Student: The target is a helix-turn-helix protein from Rhodobacterales: MSDTAIPRLQFSIAEAAVALDLPQSTLESECRHGRGPTFFTVGRRKYTTVELIREWQAKKIAEAQSESAA

The starting antibody Fv, numbered sequentially along each chain, is: VH: QVQLQESGPGLVKPSETLSLTCTVSGGSVSSYGWSWIRQPPGKGLEWIGYITRSRLTGYNPSLKSRVTISVDTAKNQFSLNLNSVTAADTAVYYCAREQIIRLRRFHSTVIMDVWGQGTPVTVSS VL: DIVMTQSPLSLPVTPGEPASMSCRSSQSLLDGNGNSYLDWYLQKPGQSPQLLIYLASRRASGVSDRFSGSGSGTNFTLKISRVEAEDVGVYYCMQNFTPHDTFGPGTKVDIK

The predicted pose of the binder on its target:
């Protein structure tokens, strides 16, 4: 297998949902409620990044750890 | 503090586009999410859709092919466009603020805590 | 889609007395953290809706403590401890657990 493929660095909300193994509507709802990754606008299109997804995941992990410590 | 006022035509012909604007005062349109809701005559409330601070949108599936919600930061407004209207789109249309409420350190939800007064729209030839 | 039902659809009330109404969802609105995504709105005659309760039991800012919400999962109750004349109107429950908000049909509260 080739390991020279260029990794995807930013995602539309549809692409982010696939990458995160979530239904797109679930990810949209989480973003609406302030519980999803940050999106930014380029022209008329909206994206998130690998880094923004990682920041969001860190918050989710911290939430899970705080609940376990309770 | 934040107040919302819907505006637009009260009468729209079938097959045309309904265009409504919600003017935000006492706050910035960029600081919150926003929703549109409608109420047909003598009926209950029907959620249309939202737009978030980051300009992500979500729409009622029954309307999704015909609806667009957008924000105009220069005018401090957000808007609803509903294409190809029919008599079934006759309703009072409300705009609302979506505010994120932090309940705990890592938990939040959205509420529709400020509503406009509503604007009646009739679709008739 | 989630179907929301409310009972009774019409609720005559007497000022000074308590009142109670129910909302039921076709699917659980309960998340893994124990929150139920059920809101209550009041639409007074000739007015726009106003938020009363969110997350089943939390009162919105400025809402009288005469209003209380309870329930979890699929069954929810709104109570008014002592009815006042200004409480007349239509009470809607709404779920925002799924990506597409759904209102119930409303309970119309009128003075008897």
């Amino acid at each position: 297998m080739s390991d020279t493929a260029i990794p995807r660095l930013q995602f539309s909300i549809a692409e982010a949902a696939v990458a995160l193994d979530l239904p797109q509507s679930t990810l949209e709802s989480e973003c609406r409620h302030g519980r999803g990754p940050t999106f930014f606008t380029v022209g008329r299109r909206k994206y998130t990044t690998v880094e923004l997804i990682r920041e969001w995941q860190a918050k989710k992990i911290a939430e899970a750890q705080s609940e376990s410590a309770a | 503090q934040v107040q919302l006022q819907e505006s637009g035509p009260g009468l729209v012909k079938p097959s045309e586009t309904l265009s409504l604007t919600c003017t935000v005062s006492g706050g910035s349109v960029s600081s919150y999410g926003w929703s549109w809701i409608r109420q047909p005559p003598g009926k209950g409330l029907e959620w249309i859709g939202y737009i978030t601070r980051s300009r992500l949108t979500g729409y009622n599936p029954s309307l999704k092919s015909r609806v667009t919600i957008s924000v105009d930061t220069a005018k401090n407004q957000f808007s609803l466009n509903l294409n190809s209207v029919t008599a079934a789109d006759t309703a009072v249309y409300y705009c609302a603020r979506e505010q994120i409420i932090r309940l705990r350190r890592f938990h939040s939800t959205v509420i529709m805590d400020v509503w406009g007064q509503g604007t009646p729209v009739t679709v008739s030839s | 889609d989630i179907v929301m039902t409310q009972s009774p659809l019409s609720l005559p009330v007497t000022p000074g007395e308590p009142a109670s109404m129910s909302c039921r969802s076709s699917q659980s609105l309960l998340d893994g953290n124990g929150n139920s995504y059920l809101d209550w709105y009041l639409q007074k005659p000739g007015q726009s809706p106003q938020l009363l309760i969110y997350l089943a039991s939390r009162r919105a800012s400025g809402v009288s403590d005469r209003f209380s919400g309870s329930g979890s999962g699929t069954n929810f109750t709104l109570k008014i401890s002592r009815v006042e004349a200004e409480d007349v109107g239509v009470y809607y429950c709404m779920q925002n657990f799924t990506p597409h908000d759904t209102f119930g049909p409303g309970t119309k509260v009128d003075i008897k």

Tutor: All structures and binding effects here are computed estimates that only experiments could confirm.

Student: What happens with heavy-chain Y50→I and light-chain Y37→R?

Tutor: Predicted affinity falls sharply. In the starting design, Y50 in CDR-H2 lies against target R32 and hydrogen-bonds to the backbone of target E28, while Y37 in CDR-L1 grazes target R35. The mutant cannot be placed reliably, so its contacts are unknown. Losing the ring beside R32 or bringing positive charge near R35 could each hurt.

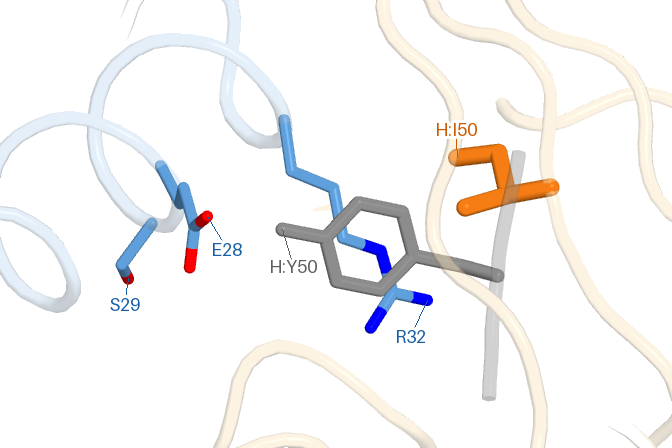
Heavy-chain Y50→I by target E28, S29 and R32, with the old side chain gray, the new one orange and target residues blue. Throughout, dashed lines are the polar contacts of just the one model drawn; some don't hold up in repeat predictions, and the text doesn't count them.

Student: How about heavy-chain V110→H with light-chain D101→Y?

Tutor: That ranks far lower, with no dependable pose. V110 in CDR-H3 rests against target R32 and H33, and D101 in CDR-L3 forms a salt bridge with R32. Tyrosine cannot replace that charge pairing, and histidine may fit poorly.

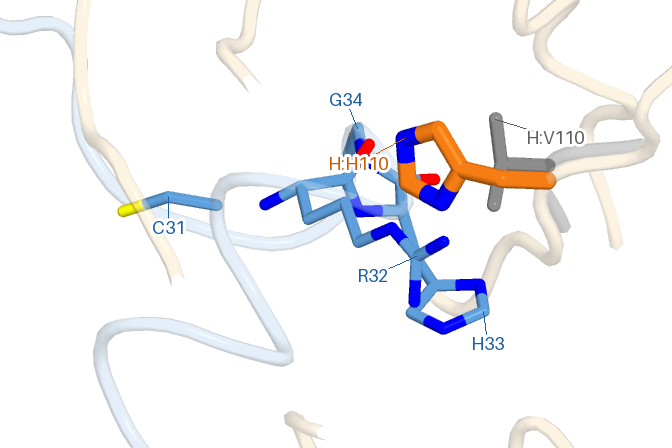
Heavy-chain V110→H, overlaid on the earlier pose, with target C31, R32, H33 and G34.

Student: And heavy-chain T52→N together with I100→T?

Tutor: A large predicted loss, and the binding mode becomes uncertain. T52 in CDR-H2 leans on target R32, while I100 in CDR-H3 only brushes target R32, H33 and G34. Such modest contacts don't explain so large a drop.

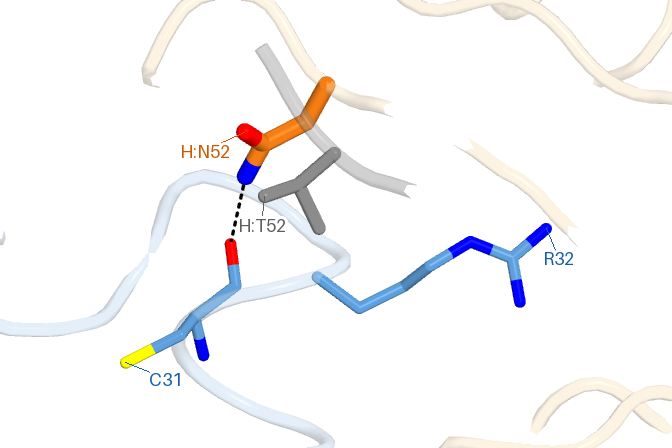
Heavy-chain T52→N near target C31 and R32.

Student: What of heavy-chain Y50→F with light-chain T98→D?

Tutor: Predicted binding is essentially unchanged, so the starting design remains the running best. F50 gives up the hydrogen bond but lies against target E28 and R32, suggesting that the ring matters more than the hydroxyl. Position 98 in CDR-L3 skims target S29 either way. Heavy-chain W47 gains contact with R32, and light-chain P99 loses contact with S29.

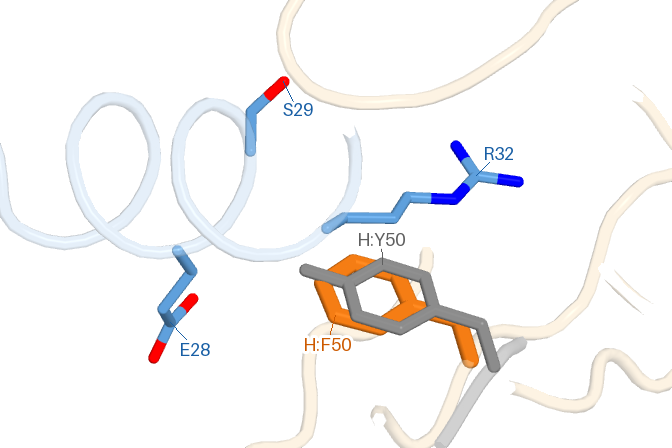
Heavy-chain Y50→F beside target E28, S29 and R32.

Student: Suppose the heavy chain takes L56→E and F106→R.

Tutor: Predicted binding is greatly reduced, and no trustworthy pose emerges. L56 in CDR-H2 nestles among target I13, C31, F39 and K46, a largely nonpolar patch where burying a carboxylate is probably costly. F106 in CDR-H3 covers target A62 and E63, and arginine may replace its flat ring poorly.

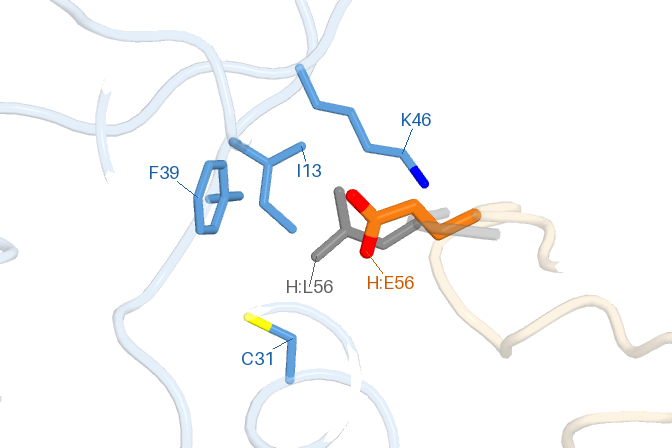
Heavy-chain L56→E among target I13, C31, F39 and K46.

Student: What do heavy-chain Y50→K and E98→D do?

Tutor: They are expected to reduce affinity severely, leaving the pose unresolved. Both positions engage target R32, Y50 with its ring and E98 in CDR-H3 through a salt bridge. Lysine could repel the arginine, and the shorter aspartate may not reach it.

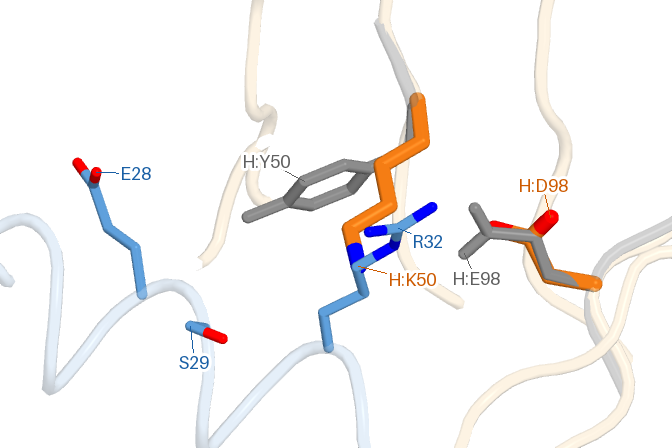
Heavy-chain Y50→K and E98→D, overlaid on the earlier pose, with target E28, S29 and R32.

Student: How does heavy-chain T52→N fare with light-chain N33→K?

Tutor: Predicted affinity rises, and this mutant becomes the running best. In CDR-L1, N33 only grazed target E67, whereas the longer, positive K33 forms salt bridges with target E63 and E67. N52 leaves target R32 and just brushes C31. Heavy-chain S54 gains a hydrogen bond to the backbone of target F39, and light-chain Y37 now meets target H33 and hydrogen-bonds to R35, though light-chain P99 leaves S29.

The charge pairing is a plausible cause, but it isn't isolated. Since N52 is tolerated here, I100→T becomes the likelier culprit in the earlier pairing.

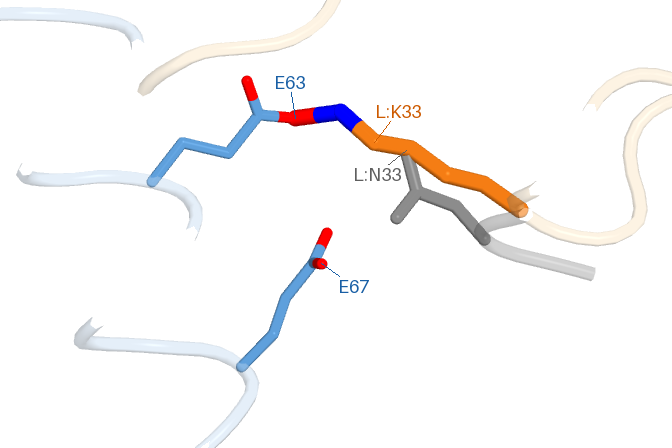
Light-chain N33→K with target E63 and E67.

Student: From there, what about light-chain Y37→F and N96→L?

Tutor: Predicted affinity drops steeply, with no reliable placement. Y37 and N96, the latter in CDR-L3, both lie against target H33. Phenylalanine lacks the hydroxyl that bonds to target R35. N96 bonds to H33 through its backbone, which leucine could in principle still do, so shape or polarity may matter there.

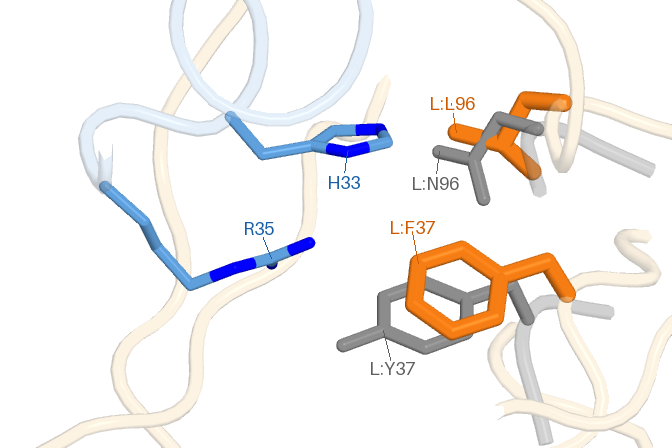
Light-chain Y37→F and N96→L by target H33 and R35.

Student: And heavy-chain Y50→F with N52→V?

Tutor: The mutant ranks far below the running best, and its pose is uncertain. Y50 now simply rests on target R32, and N52 hardly reaches target C31. F50 was tolerated earlier, which casts suspicion on valine or the combination, but the contacts offer no explanation.

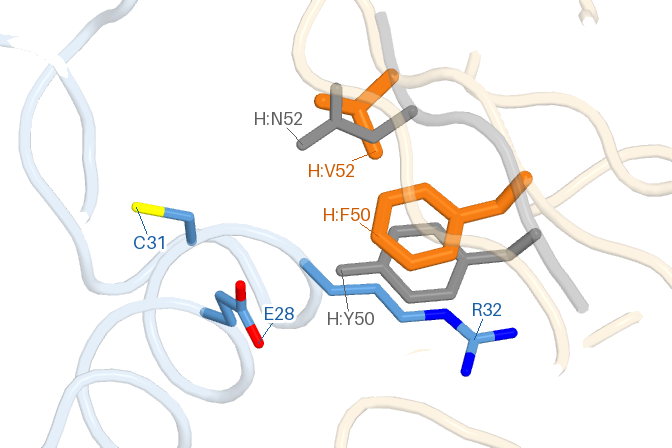
Heavy-chain Y50→F and N52→V near target E28, C31 and R32.

Student: What comes of heavy-chain S54→V and T109→Y?

Tutor: Predicted binding is reduced. S54 in CDR-H2 sits against target F39 and bonds to its backbone, whereas valine has no hydroxyl and only skims target F39, T41 and K46. In CDR-H3, Y109 trades threonine's hydrogen bond to target H33 for packing, and neighboring S108 loses its bond to the backbone of target G34. The bulky ring may be nudging that loop.

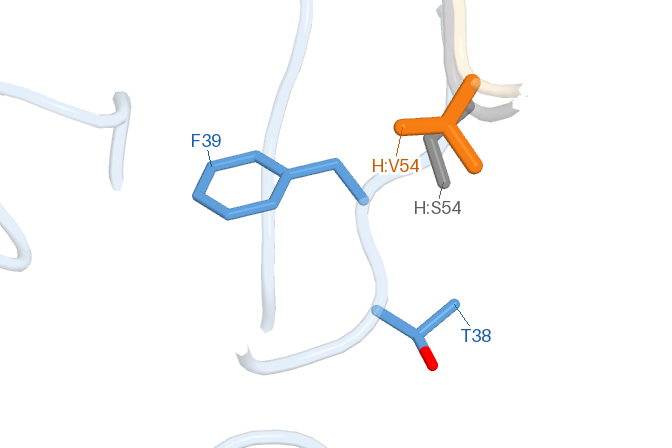
Heavy-chain S54→V beside target T38 and F39.

Student: How about heavy-chain Y50→S with L56→F?

Tutor: The predicted loss is large, and the complex cannot be modelled with confidence. Serine is probably too small to cover target R32 as tyrosine does. Phenylalanine keeps position 56 nonpolar, but may not fit leucine's place against target C31, F39 and K46.

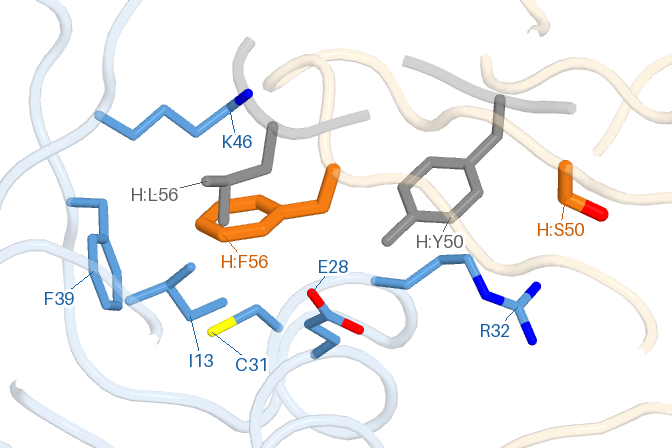
Heavy-chain L56→F and Y50→S with target I13, E28, C31, R32, F39 and K46.

Student: Consider heavy-chain F106→G with light-chain P99→W.

Tutor: It ranks lower. F106 spans target K59, A62 and E63, while glycine scarcely reaches E63. In CDR-L3, W99 keeps proline's contacts with target S25 and E28, adds S29, and bonds through its backbone to R32. Heavy-chain R102 gains a bond to target G34, but heavy-chain S108 loses its own, and T109 and V110 lose theirs to target H33. A loosened CDR-H3 may outweigh the extra surface tryptophan covers.

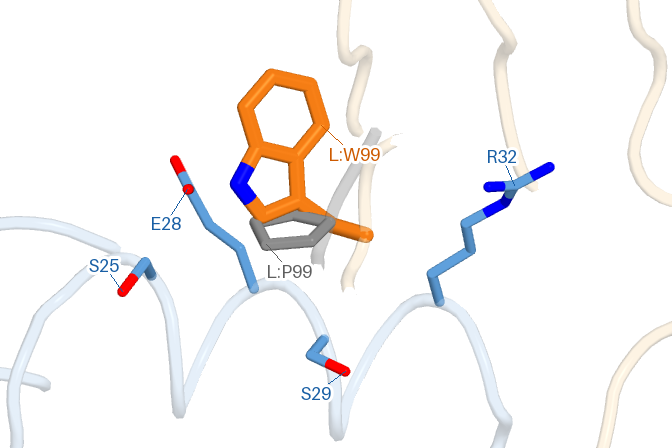
Light-chain P99→W by target S25, E28, S29 and R32.

Student: What about heavy-chain S108→P and light-chain N96→I?

Tutor: Predicted affinity falls. S108 in CDR-H3 hydrogen-bonds to the backbone of target H33 and G34. Proline lies against G34 and R35 and keeps the backbone bond to R35, but cannot donate hydrogen bonds. I96 still touches H33 but loses its backbone bond there. Packing seems a poor substitute for polar contacts along this stretch.

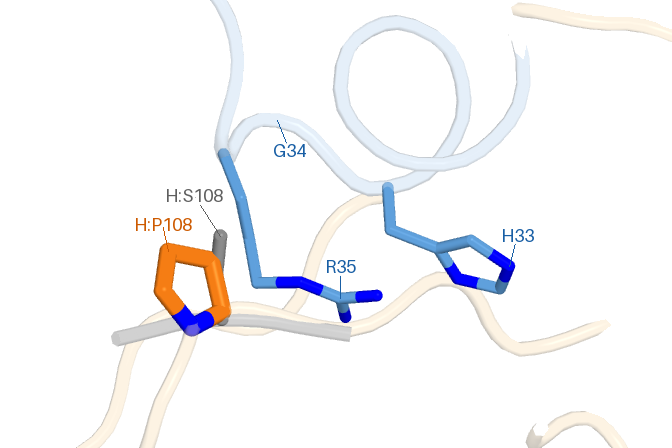
Heavy-chain S108→P against target H33, G34 and R35.

Student: And heavy-chain I100→R with H107→R?

Tutor: Predicted binding is much reduced, with no convincing pose. In the running best, these CDR-H3 residues rest on target H33 and R35, respectively. Long, positive side chains could crowd that surface or repel R35.

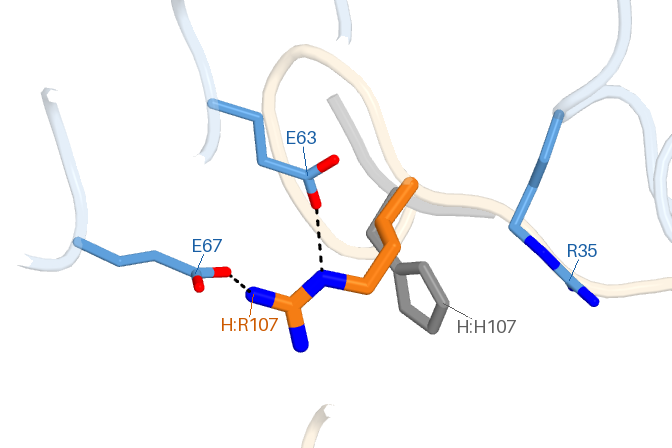
Heavy-chain H107→R with target R35, E63 and E67.

Student: What follows from heavy-chain R55→G and T109→V?

Tutor: A predicted gain, making this the new running best. R55 in CDR-H2 bonds through its backbone to target K46, which glycine only grazes. V109 gives up the hydrogen bond to target H33 and lightly touches H33 and R35. These contacts don't explain the gain, though removing a positive charge near K46 or freeing the loop might help. Evidently the model can do without the T109 bond.

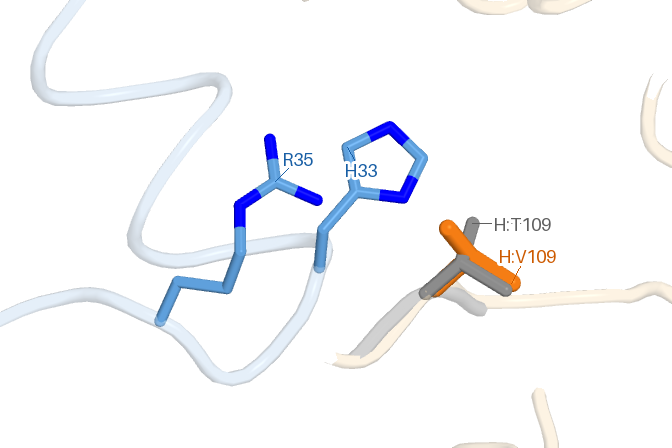
Heavy-chain T109→V near target H33 and R35.

Student: How do heavy-chain S54→D and V110→Q compare with that?

Tutor: They are expected to enhance affinity, and both carry forward into the running best. S54 by now only rests against target F39, and aspartate restores a hydrogen bond to its backbone, something valine's side chain could not offer. Q110 keeps the backbone bond and packing at target H33 while also reaching R32. Light-chain N96 regains contact with H33. Either swap could be responsible.

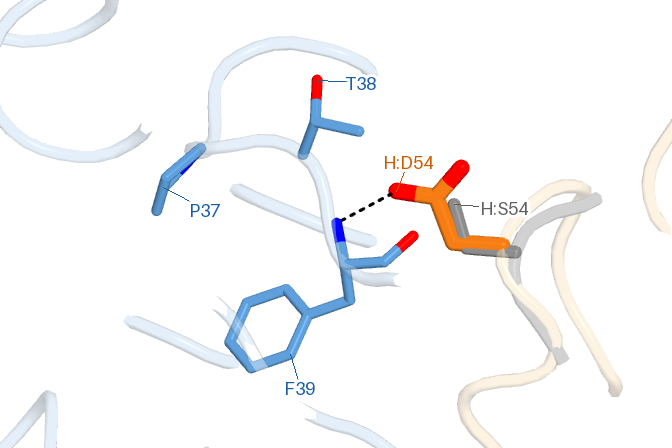
Heavy-chain S54→D beside target P37, T38 and F39.

Student: What about heavy-chain Y50→V with light-chain D101→N?

Tutor: Predicted affinity falls a long way. V50 still touches target R32, but without a broad ring, and neutral N101 offers it a hydrogen bond in place of the salt bridge. Heavy-chain V109 gains contact with target H33 as light-chain N96 loses it. Merely touching R32 seems insufficient, though the swaps' effects cannot be separated.

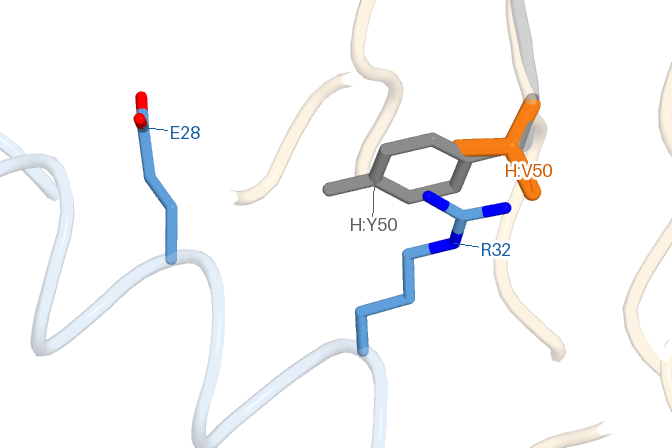
Heavy-chain Y50→V by target E28 and R32.

Student: And heavy-chain S108→H with light-chain P99→D?

Tutor: That ranks much lower. H108 keeps the backbone bond to target R35 but loses serine's bonds to H33 and G34. D99 retains the backbone bond to target R32 and shifts from S25 toward S29, but puts negative charge beside target E28, where repulsion is likely. Light-chain N96 also loses its packing against H33.

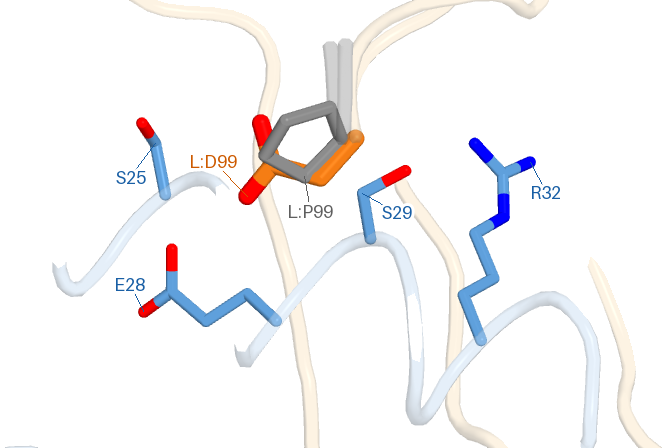
Light-chain P99→D with target S25, E28, S29 and R32.

Student: Which design comes out best overall?

Tutor: The one carrying heavy-chain T52→N, S54→D, R55→G, T109→V and V110→Q with light-chain N33→K. It ranks far higher than the start and has a confidently predicted interface: VH: QVQLQESGPGLVKPSETLSLTCTVSGGSVSSYGWSWIRQPPGKGLEWIGYINRDGLTGYNPSLKSRVTISVDTAKNQFSLNLNSVTAADTAVYYCAREQIIRLRRFHSVQIMDVWGQGTPVTVSS VL: DIVMTQSPLSLPVTPGEPASMSCRSSQSLLDGKGNSYLDWYLQKPGQSPQLLIYLASRRASGVSDRFSGSGSGTNFTLKISRVEAEDVGVYYCMQNFTPHDTFGPGTKVDIK

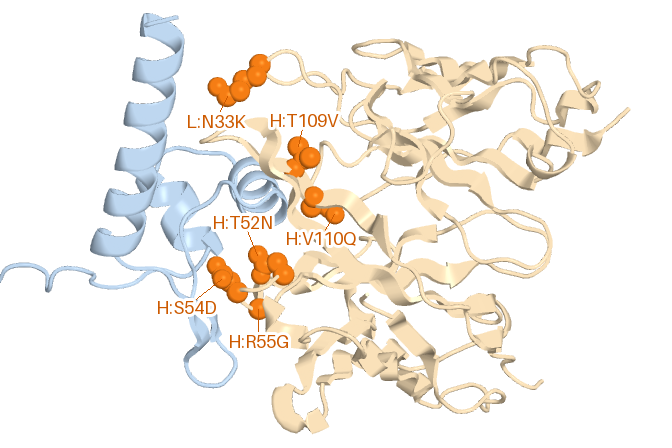
The whole final complex, with the target pale blue, the binder pale orange and side chains that differ from the start as orange spheres.

Student: So what does this target want from a binder?

Tutor: The predictions favor enclosing target R32 with an aromatic ring at heavy-chain 50 and acids at heavy-chain 98 and light-chain 101, with heavy-chain W47 and Q110 alongside. Target H33, G34 and R35 suit hydrogen-bonding partners, notably the small heavy-chain S108 and light-chain Y37 and N96, backed by packing from heavy-chain I100 and H107.

Around that center, they favor leucine at heavy-chain 56 for the patch at target I13, C31 and F39, aspartate at heavy-chain 54 for the F39 backbone, phenylalanine at heavy-chain 106 over target A62 and E63, and lysine at light-chain 33 for target E63 and E67.

They disfavor losing the ring or acids around R32, putting charge in the nonpolar patch, and placing positive charge near R35 or negative charge near E28. Because the swaps come in pairs, each single-position preference remains an inference.